Student: The target is a phosphopantetheine-binding protein from Gammaproteobacteria, or possibly one domain of it. Its sequence is: MNNNEIKALILEELSNIAPEIEADDVPDDQDMREALELDSMDFLNLVIAVSKRTQIVIPEADYAKVLTLNAMISYIMNHA

The starting nanobody, numbered sequentially rather than by an antibody scheme, is: QVQLVESGGGLVQAGGSLRLSCAASGSTFSLRNVGWYRQAPGKQRELVAAIIEGFPPGYADSVKGRFTLSRDNAKNTVYLQMNSLKPEDTAVYYCNVLTPNGYWGQGTQVTVSS

This is the structural model for those sequences.
Amino acid sequence: MNNNEIKALILEELSNIAPEIEADDVPDDQDMREALELDSMDFLNLVIAVSKRTQIVIPEADYAKVLTLNAMISYIMNHA
Amino acid sequence: QVQLVESGGGLVQAGGSLRLSCAASGSTFSLRNVGWYRQAPGKQRELVAAIIEGFPPGYADSVKGRFTLSRDNAKNTVYLQMNSLKPEDTAVYYCNVLTPNGYWGQGTQVTVSS
Repeated sequence: MNNNEIKALILEELSNIAPEIEADDVPDDQDMREALELDSMDFLNLVIAVSKRTQIVIPEADYAKVLTLNAMISYIMNHA
Repeated sequence: QVQLVESGGGLVQAGGSLRLSCAASGSTFSLRNVGWYRQAPGKQRELVAAIIEGFPPGYADSVKGRFTLSRDNAKNTVYLQMNSLKPEDTAVYYCNVLTPNGYWGQGTQVTVSS
């Protein structure tokens, strides 16, 4: 998968978790906790869904490395 | 890998309460991120509650308002307070800090009789 495909995947899963979130409103480099008001279940569901579709495991120890949209994309690209 | 140990399950009548505990097996592991899952007979394991560092606690719709997560940092333990229990809450409950490929403990059985 390329960068754009990974981005589209993440945005799709965010929309599934929180339908009020518009793709255009998701910042690239802002912390998703603040920007999108995600709770713990939202974030965990996002990580699980992204990991399942990309087949890239994001271990609990790396959760701090995937808190922005671009950081999550880069993580997936670097571990593919 | 760190193994998490669940306890606090039991038999309770509908409308009752139980408090489940999640503790790390091992010396210095700090419980920061915990998901509570349950599995009823013949069903898939489902996530019911989660607490992740830096995020507010989250709950599945089926348990929202009845289940409450808390953390005791001095005891390195996460609790799941389950109130207003229903027969459909009957399941083995597991805690886990990892994505789907993590290790699962033995769980703790919760049985709610009508």

Where does it sit?

Tutor: At a site spanning the target's helical residues R33, S40, M41, F43, L44, E60 and Y63, and its loop residues E37, L38, D39 and L67. Nothing here has been made or measured, so every structure and outcome is a prediction. Each design is compared with the best so far, the parent.

Student: What does Y59→R do in the nanobody's CDR2?

Tutor: The design comes out behind in the prediction. Either side chain only grazes target M41, and although binder L98 gains contact with target Y63, the contacts don't explain the setback.

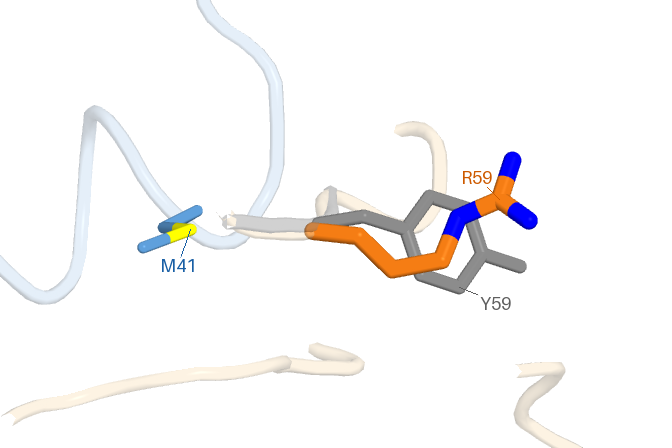
Y59→R near target M41, with the old side chain gray, the new one orange and target residues blue. Only one of the repeated predictions is pictured each time, with dashes for its possible hydrogen bonds; the text goes by what most predictions agree on, which may be fewer bonds.

Student: And N33→L, in CDR1?

Tutor: The modelled interface deteriorates sharply. The parent's N33 lies against target E60 and hydrogen-bonds to it, while the mutant has no reliable placement. Leucine is similar in size but cannot donate that bond, which probably matters beside a carboxylate.

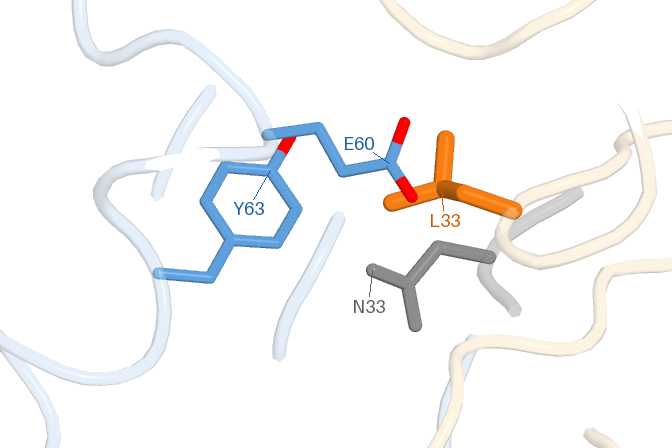
N33→L with target E60 and Y63.

Student: What about I52→R in CDR2 with T99→V in CDR3?

Tutor: The pair comes out far behind in the prediction, with no trustworthy pose. Binder I52 nestles against target S40, F43, L44 and Y63, whereas T99 only skims target I58 and Y63. A charge in that largely hydrophobic patch is a plausible cause, but the mutations aren't separated.

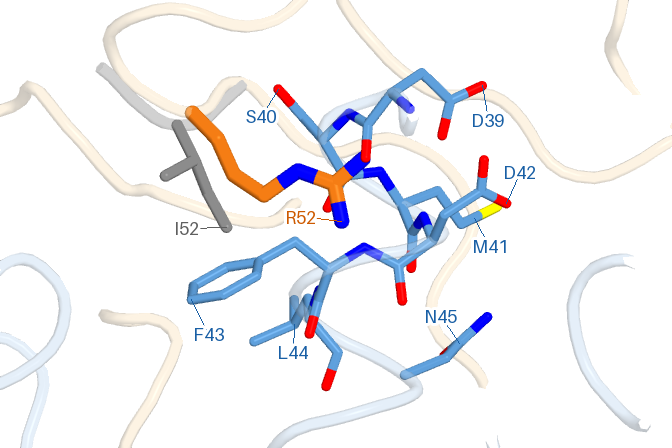
I52→R overlaid on the parent's pose, near target S40, F43 and L44.

Student: How does F29→L in CDR1 fare?

Tutor: The modelled interface improves, so this becomes the parent. Neither residue makes lasting contact with the target, so any effect is presumably indirect, perhaps through the loop's shape.

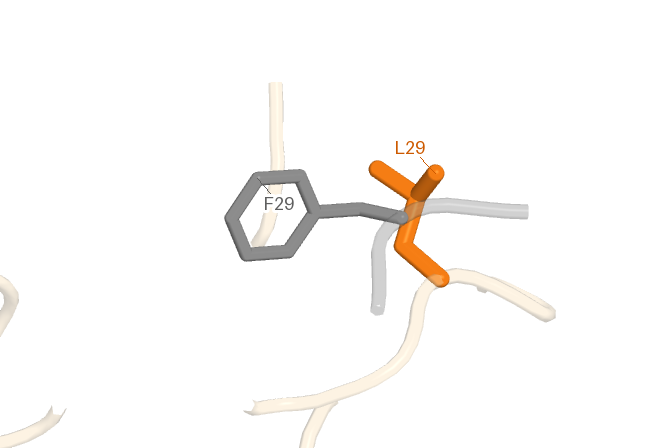
F29→L, with no target residue near enough to draw.

Student: What happens with I52→L?

Tutor: It falls behind in the prediction. Leucine keeps the backbone hydrogen bond to target S40 and touches the same S40, F43, L44 and Y63. The contacts don't distinguish them, though isoleucine's branching near the backbone may fit better.

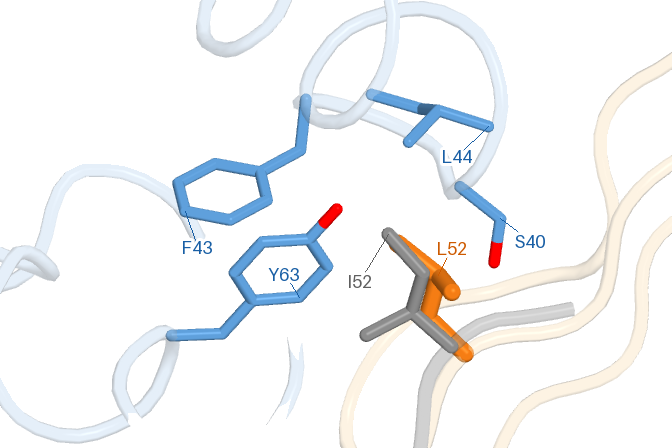
I52→L with target S40, F43, L44 and Y63.

Student: And the reverse swap in CDR3, L98→I?

Tutor: The prediction is essentially level, so the parent stays. Both residues rest on target L44 and hydrogen-bond to target E60 through the backbone. Either branched shape seems to serve.

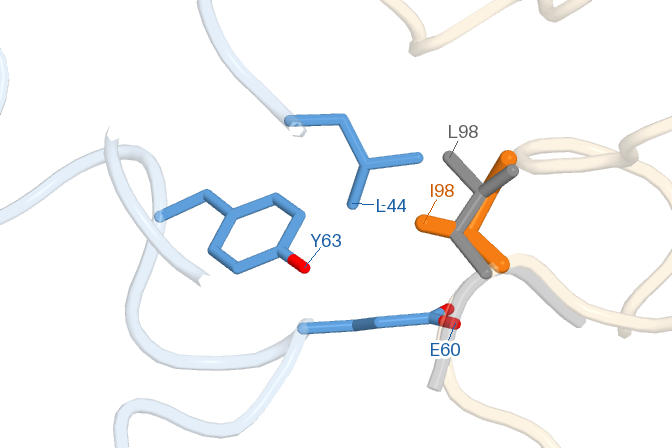
L98→I with target L44, E60 and Y63.

Student: What about its neighbour, V97→K?

Tutor: The modelled interface is about the same, and the mutation is dropped. Lysine could in principle pair with target E60, but like valine it hardly reaches it.

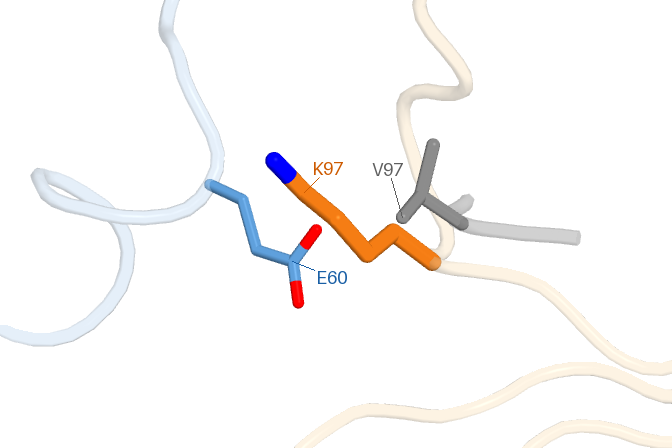
V97→K near target E60.

Student: Suppose P56→R in CDR2 is combined with L98→I.

Tutor: That design comes out ahead in the prediction, and both mutations carry forward. Arginine keeps proline's packing on target D39 and backbone hydrogen bonds to target S40. It adds a salt bridge to D39 and a hydrogen bond to the backbone of target E37, as suits a long cation beside an acidic loop. Binder I98 still touches target L44 but lacks the bond to E60. Since L98→I alone is neutral, arginine is the likelier source of the gain.

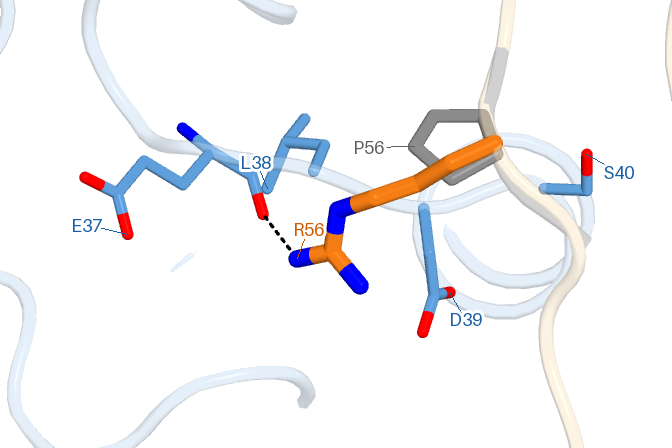
P56→R with target E37, L38, D39 and S40.

Student: What do A50→Y and R56→N do together in CDR2?

Tutor: They put the design far behind in the prediction, and its placement becomes uncertain. Asparagine cannot form arginine's salt bridge to target D39, and tyrosine may crowd target S40 and M41, which alanine just brushes. Either could be responsible.

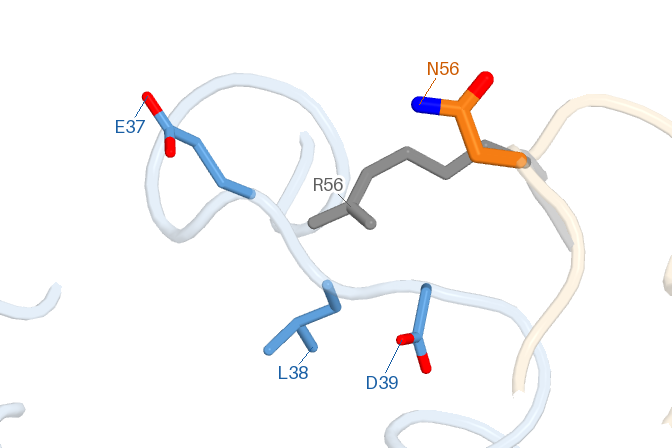
R56→N overlaid on the parent's pose, near target E37, L38 and D39.

Student: And G58→T, also in CDR2?

Tutor: Here the modelled interface deteriorates greatly, leaving no dependable pose. The binder's glycine lightly touches target D39, S40 and M41. There may be no room for threonine, or the loop may need glycine's backbone freedom.

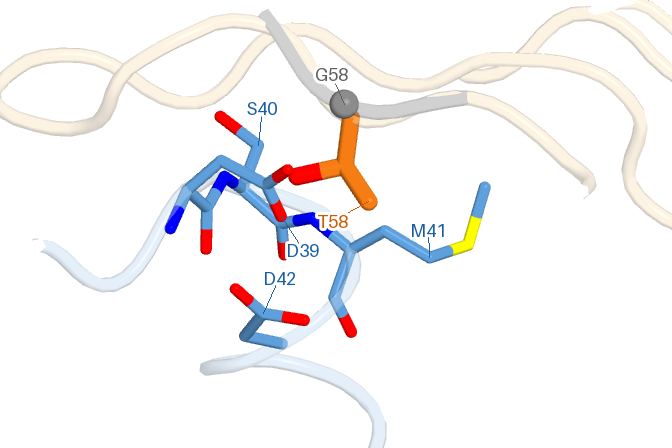
G58→T overlaid on the parent's pose, near target D39, S40, M41 and D42.

Student: What does I51→Y bring to that loop?

Tutor: It moves ahead in the prediction and becomes the parent. Both residues make only glancing contact with target S40, so the contacts leave the gain unexplained. Tyrosine might help brace CDR2.

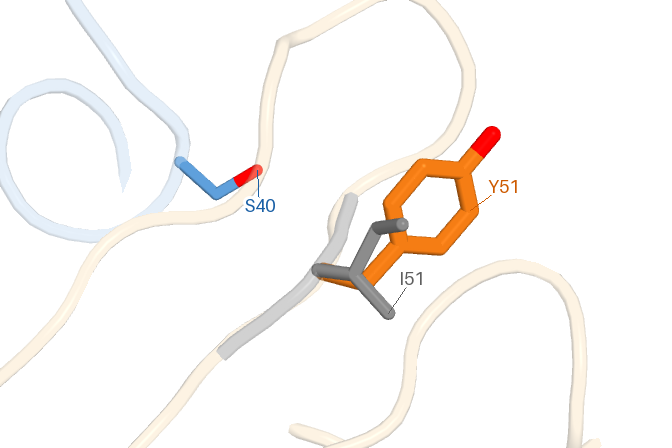
I51→Y near target S40.

Student: How about F55→N in CDR2 with T99→N in CDR3?

Tutor: The modelled interface deteriorates severely, and no convincing pose remains. Binder F55 spreads across target R33, D39, S40, F43 and L67, a surface that asparagine is probably too small and polar to cover. In this parent, T99 also lies against target E60, hydrogen-bonding through backbone and side chain. Both mutations disturb contact residues, so neither can be singled out.

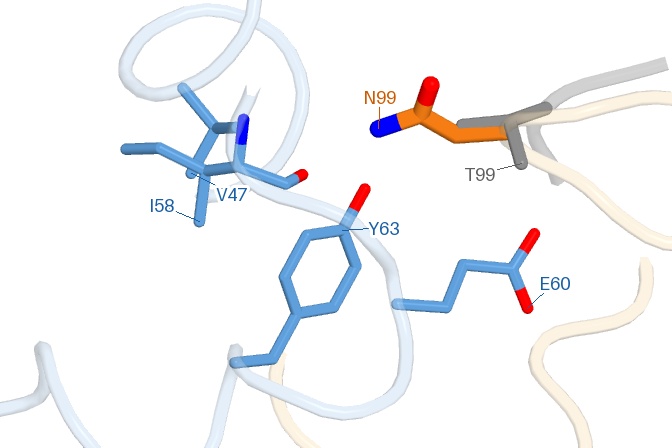
T99→N overlaid on the parent's pose, near target V47, I58, E60 and Y63.

Student: What does I52→L do on the present parent?

Tutor: Again it comes out behind in the prediction. Its own contacts are unchanged, but binder I98 no longer packs against target E60. The same result on different parents suggests a preference for isoleucine's shape.

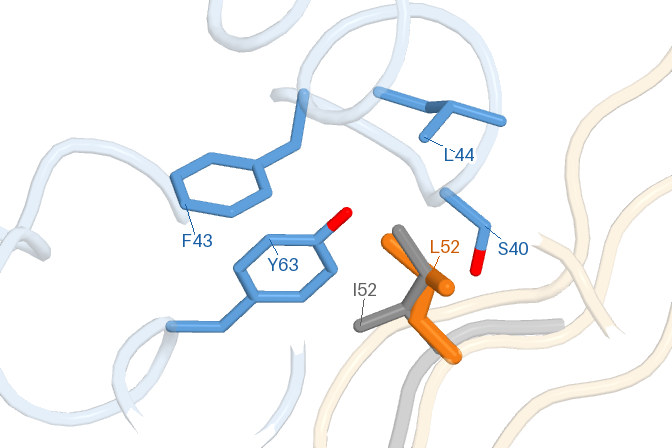
I52→L beside target S40, F43, L44 and Y63.

Student: And Y59→M?

Tutor: The prediction barely moves, so tyrosine stays. Methionine likewise just skims target M41. Elsewhere, binder A50 settles against target S40, while R56 loses its salt bridge to target D39. Position 59 seems to tolerate an uncharged substitute better than arginine.

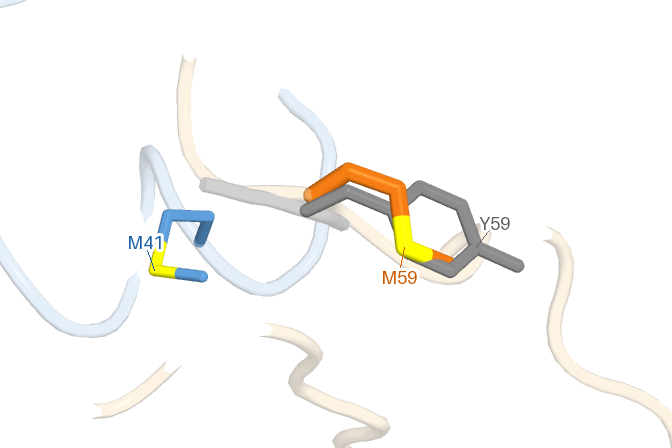
Y59→M near target M41.

Student: What about A50→S alone?

Tutor: The modelled interface deteriorates markedly. Where alanine scarcely touches, serine hydrogen-bonds to target S40 and the backbone of M41, and binder G58 gains a backbone bond to S40. But binder I52 loses its bond to S40 and its packing on L44, and R56 its salt bridge to D39. The new bonds appear to pull CDR2 out of a better arrangement.

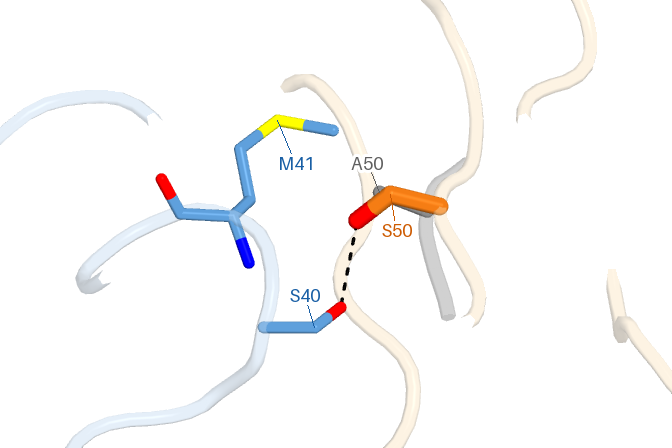
A50→S with target S40 and M41.

Student: And I98→M?

Tutor: That lands far behind in the prediction. Methionine keeps target L44 but trades E60 for Y63, packing against it and bonding through the backbone. Binder N33, L47 and A50 gain packing on target Y63, L44 and S40 respectively, yet I52 leaves L44 and T99 loses its hydrogen bonds to E60. The longer, unbranched side chain seems to shift the interface at the expense of more useful contacts.

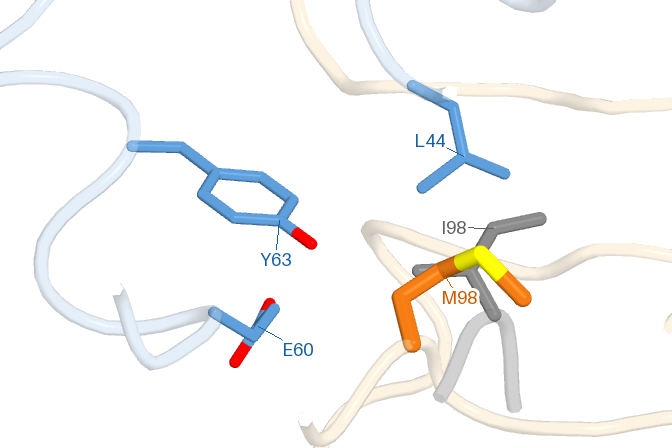
I98→M with target L44, E60 and Y63.

Student: Which design is best overall?

Tutor: The one carrying F29→L, I51→Y, P56→R and L98→I. It comes out far ahead of the start in the prediction, with a confidently modelled interface. Its sequence is: QVQLVESGGGLVQAGGSLRLSCAASGSTLSLRNVGWYRQAPGKQRELVAAYIEGFRPGYADSVKGRFTLSRDNAKNTVYLQMNSLKPEDTAVYYCNVITPNGYWGQGTQVTVSS

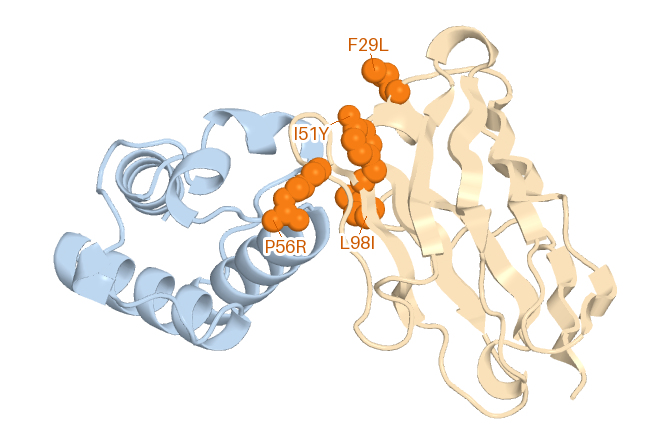
The final complex, with the target pale blue, the binder pale orange and the side chains that differ from the start as orange spheres.

Student: So what does this target want from a binder?

Tutor: The predictions favor a hydrophobic CDR2 centre with polar contacts on either side. Binder I52, preferred over leucine, covers target F43, L44 and Y63, and aromatic F55 lies across F43 and L67, though its role is never isolated. Framework L47 rests on target M41. On one side, binder R56 pairs with target D39, while CDR2 backbone groups hold target S40 and R33. On the other, binder N33 and T99 donate hydrogen bonds to target E60, and a branched isoleucine or leucine at 98 meets target L44.

They also favor keeping the binder's A50 and G58, and taking L29 and Y51 despite little or no target contact. They disfavor leucine at binder position 33, arginine at 59, methionine at 98, and even a small hydroxyl at 50, where new hydrogen bonds come at the cost of established contacts.